The target was the bacterial tRNA threonylcarbamoyladenosine biosynthesis protein TsaE.

Target sequence: MIVLAKNLSETEKLARRVALELRVGREATILALSGDLGSGKTTFVKALAKALGVRGVATSPTFVLLKKYHLAPSKTTQTGFHQLIHGDFYRLQDSRDLAPLKWAELVLEPKNLIVIEWPEQVGGVGKKAKAIFFKHLSENEREIKIPWLKENSLKN

Starting minibinder sequence: SAEEEAEEDFAYLIIQLIRDHRRFIRRMERAGASRRTLRRLRRAFDAFIDELFEKFEEAEAAAQ

Predicted complex (target, then binder):
Amino acid sequence: MIVLAKNLSETEKLARRVALELRVGREATILALSGDLGSGKTTFVKALAKALGVRGVATSPTFVLLKKYHLAPSKTTQTGFHQLIHGDFYRLQDSRDLAPLKWAELVLEPKNLIVIEWPEQVGGVGKKAKAIFFKHLSENEREIKIPWLKENSLKN
Amino acid sequence: SAEEEAEEDFAYLIIQLIRDHRRFIRRMERAGASRRTLRRLRRAFDAFIDELFEKFEEAEAAAQ
């Protein structure tokens, strides 16, 4: 599915749709957000966090690498997820940089929803992920490609 | 399902292509490529990625 987001409201609508499509699996659910600076990745994370009743997502956690948040209790019941983990891998060099983060443990927990900006910075992060691709088109327009989200499911 | 695996495999290939492209651009910068050259390479890569998404969507539609 490809969406042309012309404003924040359209990004928020898409984030709510993504939140509705996500299901707890046997392991953590990983959203891999790929795109250049200013392409709308962090804006999308804030919108997704809002849809999940998560407060306090203000900036990308570039220097601390990962930040963990609890979902609102009603959203935990609705979705099965208990934690939102926001990561920014911009500064990472390869998969060996994941060991200090205890990444293997985080990905084994099915109650984790993990959202990673810059997944291409380390090999293998996107292998079992639900990828979303962001492109800056103009001052007010972003292109958001979601290969795993079917276009006919956008209409509520 | 087979459809979900195909979508995951495609998305992972795109991430790998983006990783390789970023490394290539950094090498070109270190080699002294002009800002004009770098913009043209980025634009060509974006067009290539758009074509890959288009072809993938066509292949999925034909399989249904």

All structures were computed rather than measured, as was each judgment that an edit strengthened, weakened or maintained binding.

The first candidate carried D50E, in the binder's second helix. D50 formed salt bridges with target K135 and K145 while lying near the negatively charged target E143. The edit was computed to be unfavorable, and the starting design remained the template, the best design so far on which further edits were made. The candidate could not be placed reliably on the target. Because glutamate preserves the charge, its extra length may have been a poor match for this cluster of charges.

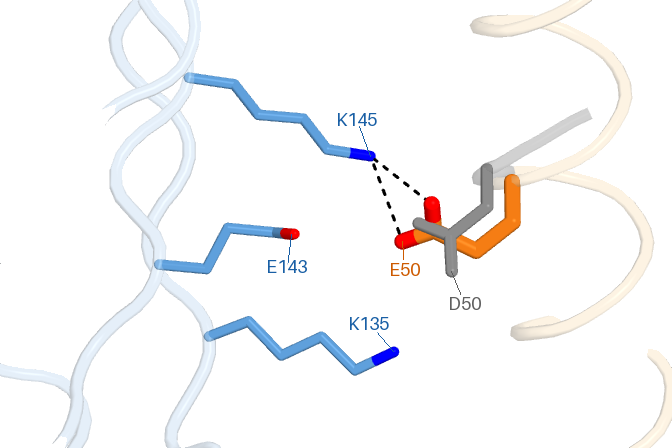
D50E is shown beside target K135, E143 and K145, with the old side chain in gray, the new one in orange and target residues in blue. Here and below, any dashes link polar atoms that lie close in one sampled model; the text counts only contacts that most of the models share.

Y12N/I18H altered the first helix. Binder Y12 lay against target G124, G126 and K127 and hydrogen-bonded to the G124 backbone, while binder I18 touched target E120 and F133. This candidate was predicted to bind worse and was set aside. Its position on the target was uncertain. Both edits replaced nonpolar surface with more polar groups, which may have loosened packing, but their effects could not be separated.

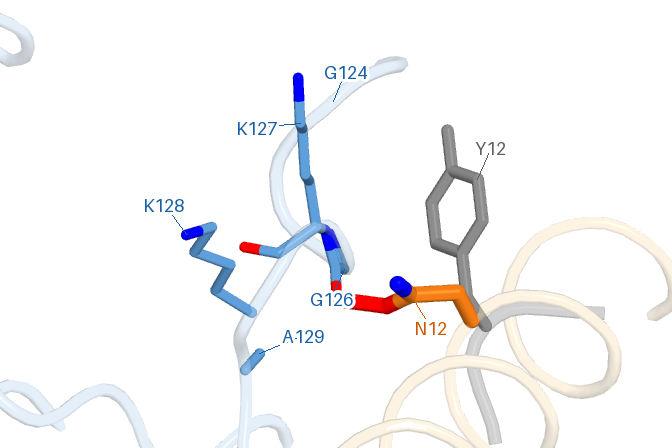
Y12N is shown with target G124, G126, K127, K128 and A129.

E57Y replaced a second-helix glutamate that only grazed target I2. The edit was predicted to stabilize the complex greatly, and the candidate became the template. Y57 rested against target M1 and I2 and formed a hydrogen bond to the M1 backbone; elsewhere, binder E8 gained contact with target K128. Tyrosine probably suited this strand because it offers both a broad ring for packing and a polar group for hydrogen bonding.

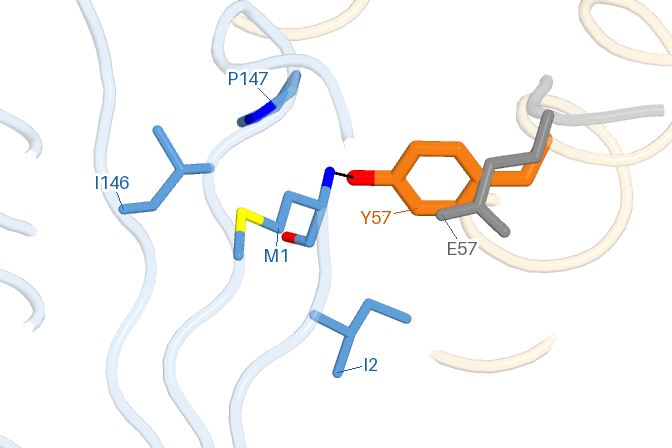
E57Y is shown with target M1, I2, I146 and P147.

In the first helix, I14Q changed an isoleucine that leaned on the ring of target F133. The candidate was predicted to bind much worse, so I14 was retained. No dependable model of the complex emerged. A polar amide would plausibly be a poor substitute for a branched hydrocarbon against an aromatic surface, since burying it costs hydrogen bonds to water.

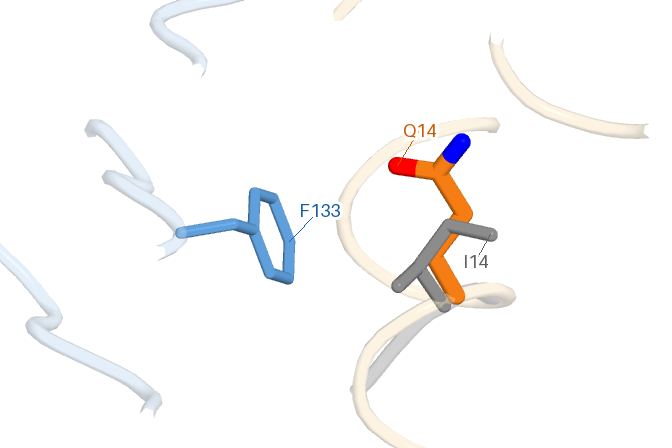
I14Q is overlaid on the earlier design's pose beside target F133.

E3Y/E60W introduced an aromatic residue near each end of the binder. In the template, E3 had no persistent target contact, whereas E60 formed a salt bridge with target K150. The pair was computed to be strongly unfavorable and was dropped. Y3 found no steady partner, and W60 lay against K150 without the charge pairing. Binder E8 also lost contact with target K128, and binder R19 lost a hydrogen bond to the backbone of target Q93. The new packing apparently did not offset these losses, although neither edit was tested alone.

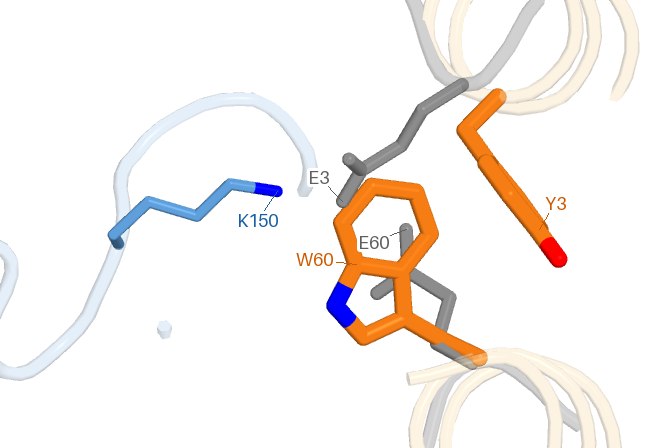
E3Y/E60W is shown with target K150.

D50W placed tryptophan at the binder position that bridged target K135 and K145. It was predicted to destabilize the complex severely, and the template kept D50. The binding arrangement was unresolved, but tryptophan both removes the charge and adds bulk. Together with D50E, the result suggested that this site prefers a short acidic side chain.

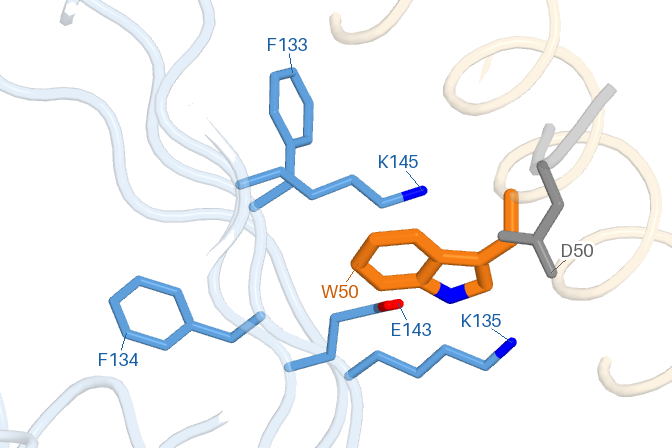
D50W is shown with target F133, F134, K135, E143 and K145.

Y12N/Y57V exchanged a tyrosine in each helix. Binder Y12 contacted target G126 and K127, and binder Y57 engaged target M1 and I2. Much worse binding was predicted, and both tyrosines stayed. The candidate had no trustworthy placement. The shorter side chains probably could not cover the surfaces reached by the rings, though the share owed to each edit was unknown.

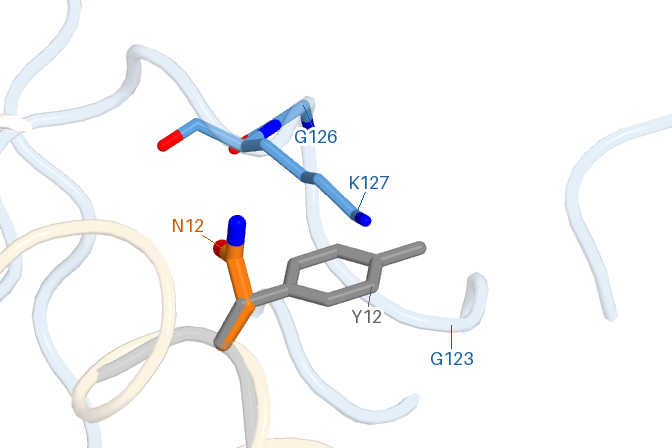
Y12N is overlaid on the earlier design's pose with target G123, G126 and K127.

The next candidate, E8I/R23E, changed two charged residues of the first helix. E8 touched target K128, and R23 hydrogen-bonded to the backbone of target Q93. The combination was computed to be highly unfavorable and was not adopted. New contacts could not be assigned with confidence. Removing a negative charge near a lysine may have contributed, as may replacing arginine with a side chain that cannot normally donate a hydrogen bond.

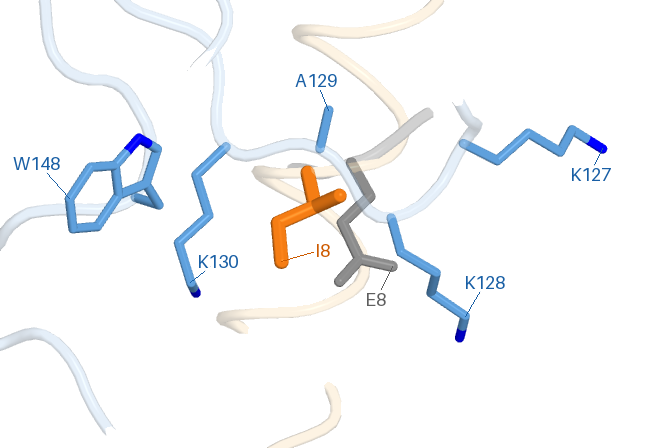
E8I is shown with target K127, K128, A129, K130 and W148.

I15F/R23Y put aromatic rings where binder I15 met target E120 and F133 and where binder R23 reached the target Q93 backbone. This candidate was predicted to bind worse, leaving the template unchanged. F15 spread across target A32, S34, P119, E120, A131 and F133, but Y23 made no lasting contact. Binder Y12 lost target K127, and binder R19 lost both its contact with target G123 and its hydrogen bond to the target Q121 backbone. The bulkier F15 may have displaced its neighbors, or the loss of R23 may have mattered; broader contact at one position did not ensure a better interface.

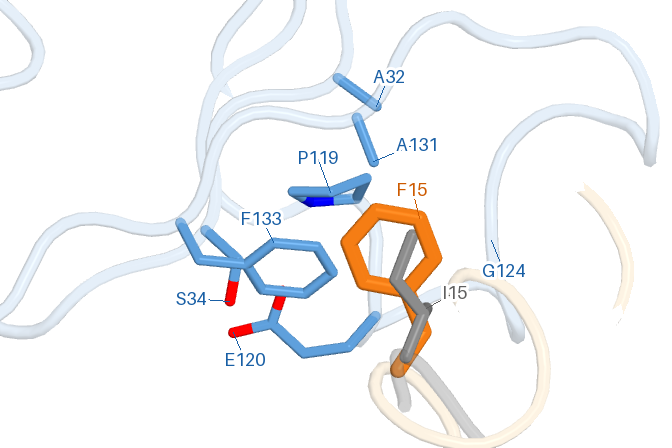
I15F is shown with target A32, S34, P119, E120, G124, A131 and F133.

In E7H/Y57F, the edited residues were E7, which formed a salt bridge with target K150, and Y57, which touched target M1 and I2 and hydrogen-bonded to the M1 backbone. The edits were predicted to destabilize the complex and were not kept. H7 lay against target W148, while F57 touched target M1, I2 and P147 without the hydrogen bond. The salt bridge from binder E60 to K150 also disappeared. Lost polar interactions at either site could explain the result.

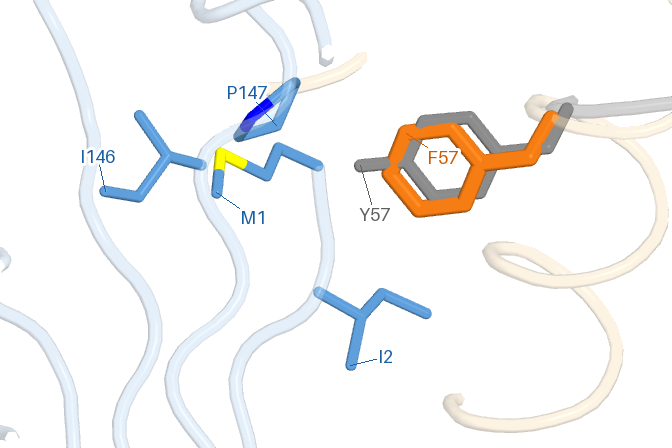
Y57F is shown with target M1, I2, I146 and P147.

F53T/Y57T substituted threonine for two aromatic residues on the second helix. F53 covered target F133 and K145, and Y57 sat one turn away against target M1 and I2. The candidate was predicted to bind far worse and was discarded. Modelling gave no reliable complex. Threonine was probably too small to replace the packing of these rings, although the paired edits did not isolate the role of F53.

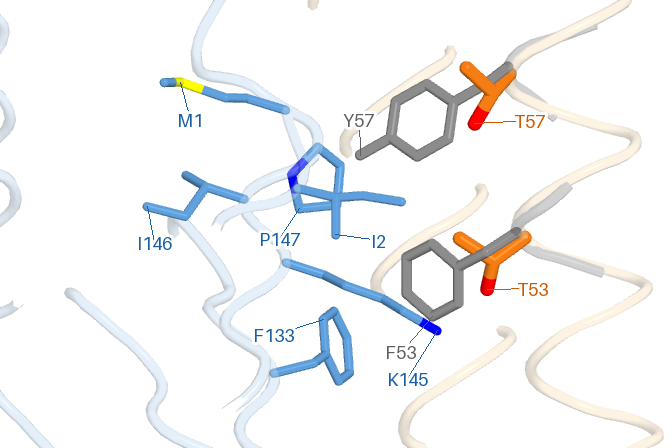
F53T/Y57T is overlaid on the earlier design's pose with target M1, I2, F133, K145, I146 and P147.

A11G/R22M lay in the first helix. Binder A11 touched target F133, while binder R22 rested on target W118 and E120 and formed salt bridges with target D36 and E120. The pair was computed to be favorable and joined Y57 in the template. G11 only brushed target A131 and F133, and M22 kept the W118 and E120 contacts without the salt bridges. Binder E7 and F10 gained contacts with target W148 and P147, respectively. Methionine may have suited the tryptophan surface, or glycine may have let the helix settle differently, but neither could be credited alone.

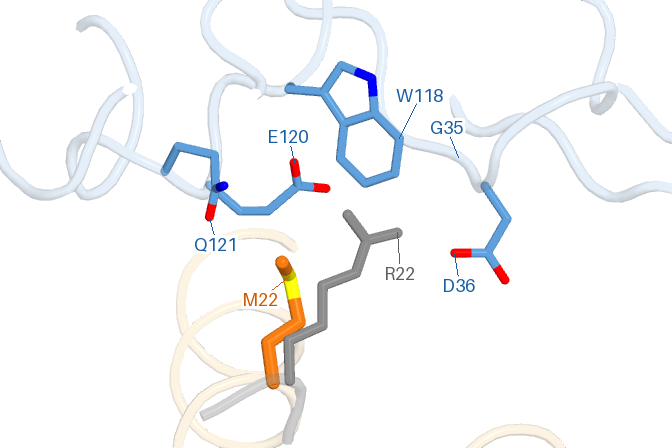
R22M is shown with target G35, D36, W118, E120 and Q121.

E8T/R19K followed. Binder E8 contacted target K128, and binder R19 lay along target E120 and G123 while hydrogen-bonding to the backbones of target E120 and Q121. Predicted binding was essentially unchanged, so the template stood. T8 still touched K128, and K19 still touched E120 and G123, though without the hydrogen bonds. Preserved packing may have been sufficient here, unless the two edits had offsetting effects.

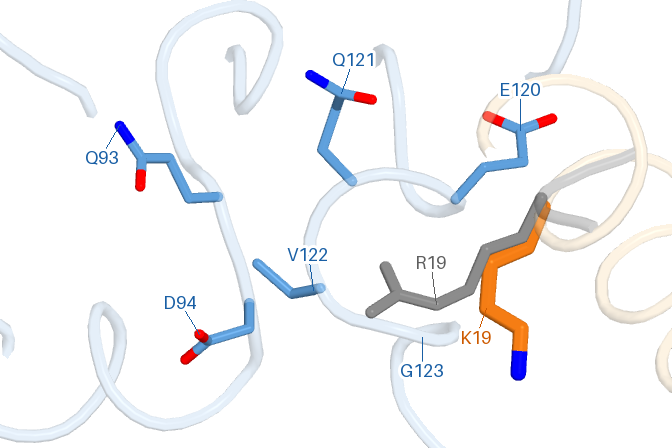
R19K is shown with target Q93, D94, E120, Q121, V122 and G123.

F56V changed a second-helix phenylalanine that rested on target P147. This single edit was predicted to destabilize the complex markedly, and F56 was retained. V56 made no consistent target contact, although binder I15 gained one with target P119. Aromatic rings often stack well against proline, and valine was probably too short to reach it.

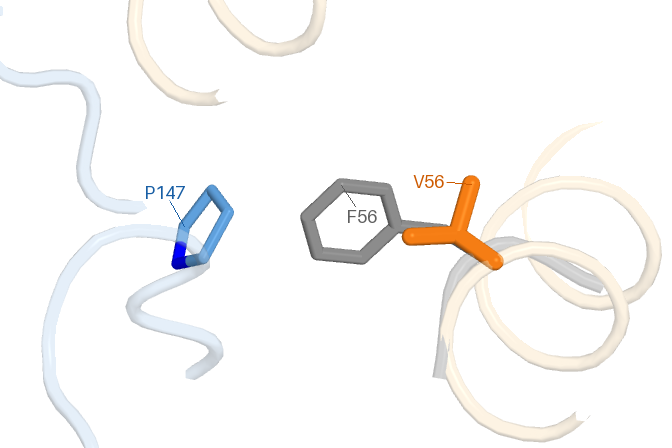
F56V is shown with target P147.

G11S/M28Q altered binder G11, which lay at the edge of contact with target A131 and F133, and binder M28, a first-helix residue with no steady target partner. The candidate was predicted to bind better and became the template. S11 packed against F133, Q28 remained unengaged, and binder F10 lost its contact with target P147. A small side chain at position 11 may have restored packing and steadied the helix relative to glycine. The contacts revealed no role for Q28, but one could not be excluded.

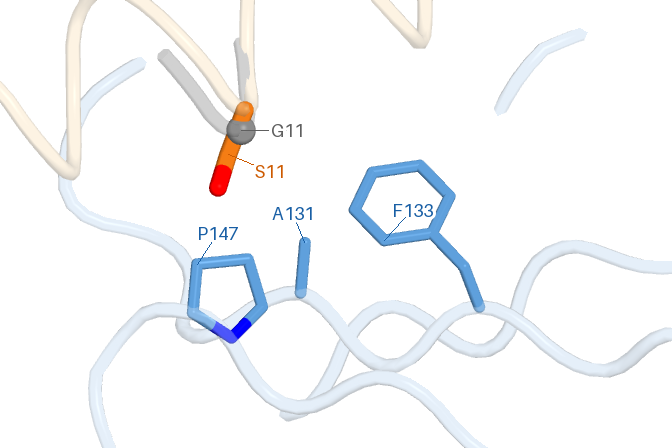
G11S is shown with target A131, F133 and P147.

E7Q/I15M edited binder E7, which touched target P147 and paired with target K150, and binder I15, which met target E120 and F133. The combination was computed to be very unfavorable and was not carried forward. Q7 kept the P147 contact without the salt bridge, and M15 added target P119. Binder R19 lost its hydrogen bonds to the target E120 and Q121 backbones, and binder Y57 no longer packed against target M1. The missing charge, a shift caused by the longer methionine, or both may have been responsible.

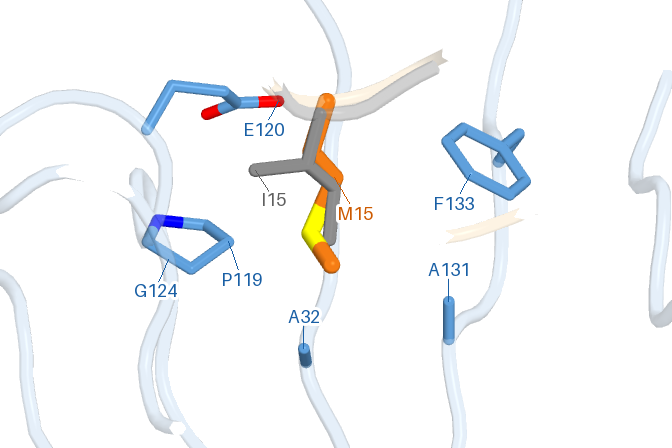
I15M is shown with target A32, P119, E120, G124, A131 and F133.

The best design overall was the template produced by G11S/M28Q. It differed from the start by A11S/R22M/M28Q/E57Y and was predicted to bind far better, with a confidently modelled interface.

Final sequence: SAEEEAEEDFSYLIIQLIRDHMRFIRRQERAGASRRTLRRLRRAFDAFIDELFEKFYEAEAAAQ

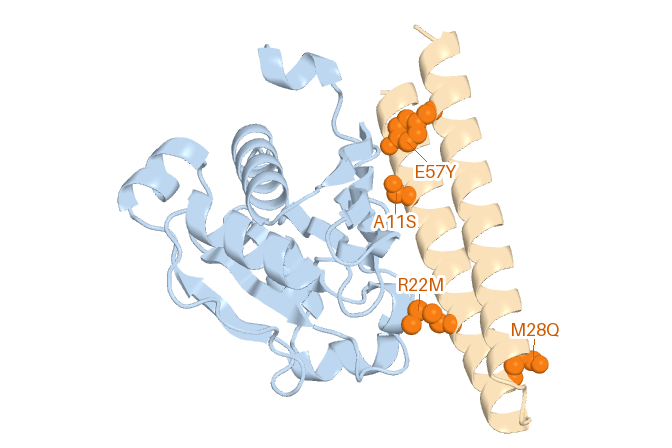
The whole final complex is shown with the target in pale blue, the binder in pale orange and the side chains that differ from the start as orange spheres.

Taken together, the predictions favored a binder that surrounded target F133 with nonpolar side chains, namely I14, I15, I18 and F53, alongside a small residue at position 11. They also favored aromatic residues on the second helix, with F56 against target P147 and Y57 against target M1 and I2, and a short acid, D50, between target K135 and K145. Single edits gave the clearest evidence for binder positions 14, 50, 56 and 57.

Paired edits gave more tentative support to binder Y12 on the target loop at G126 and K127, M22 against target W118, arginine at position 23, and the acids E7 and E60 near target K150. Binder positions 8 and 19 tolerated threonine and lysine together. The changes to avoid, by these predictions, were polar replacements for the large hydrophobic residues around target F133, smaller substitutes for the interface aromatics, longer side chains at binder position 50 and possibly 15, and removal of the negative charges facing target K150.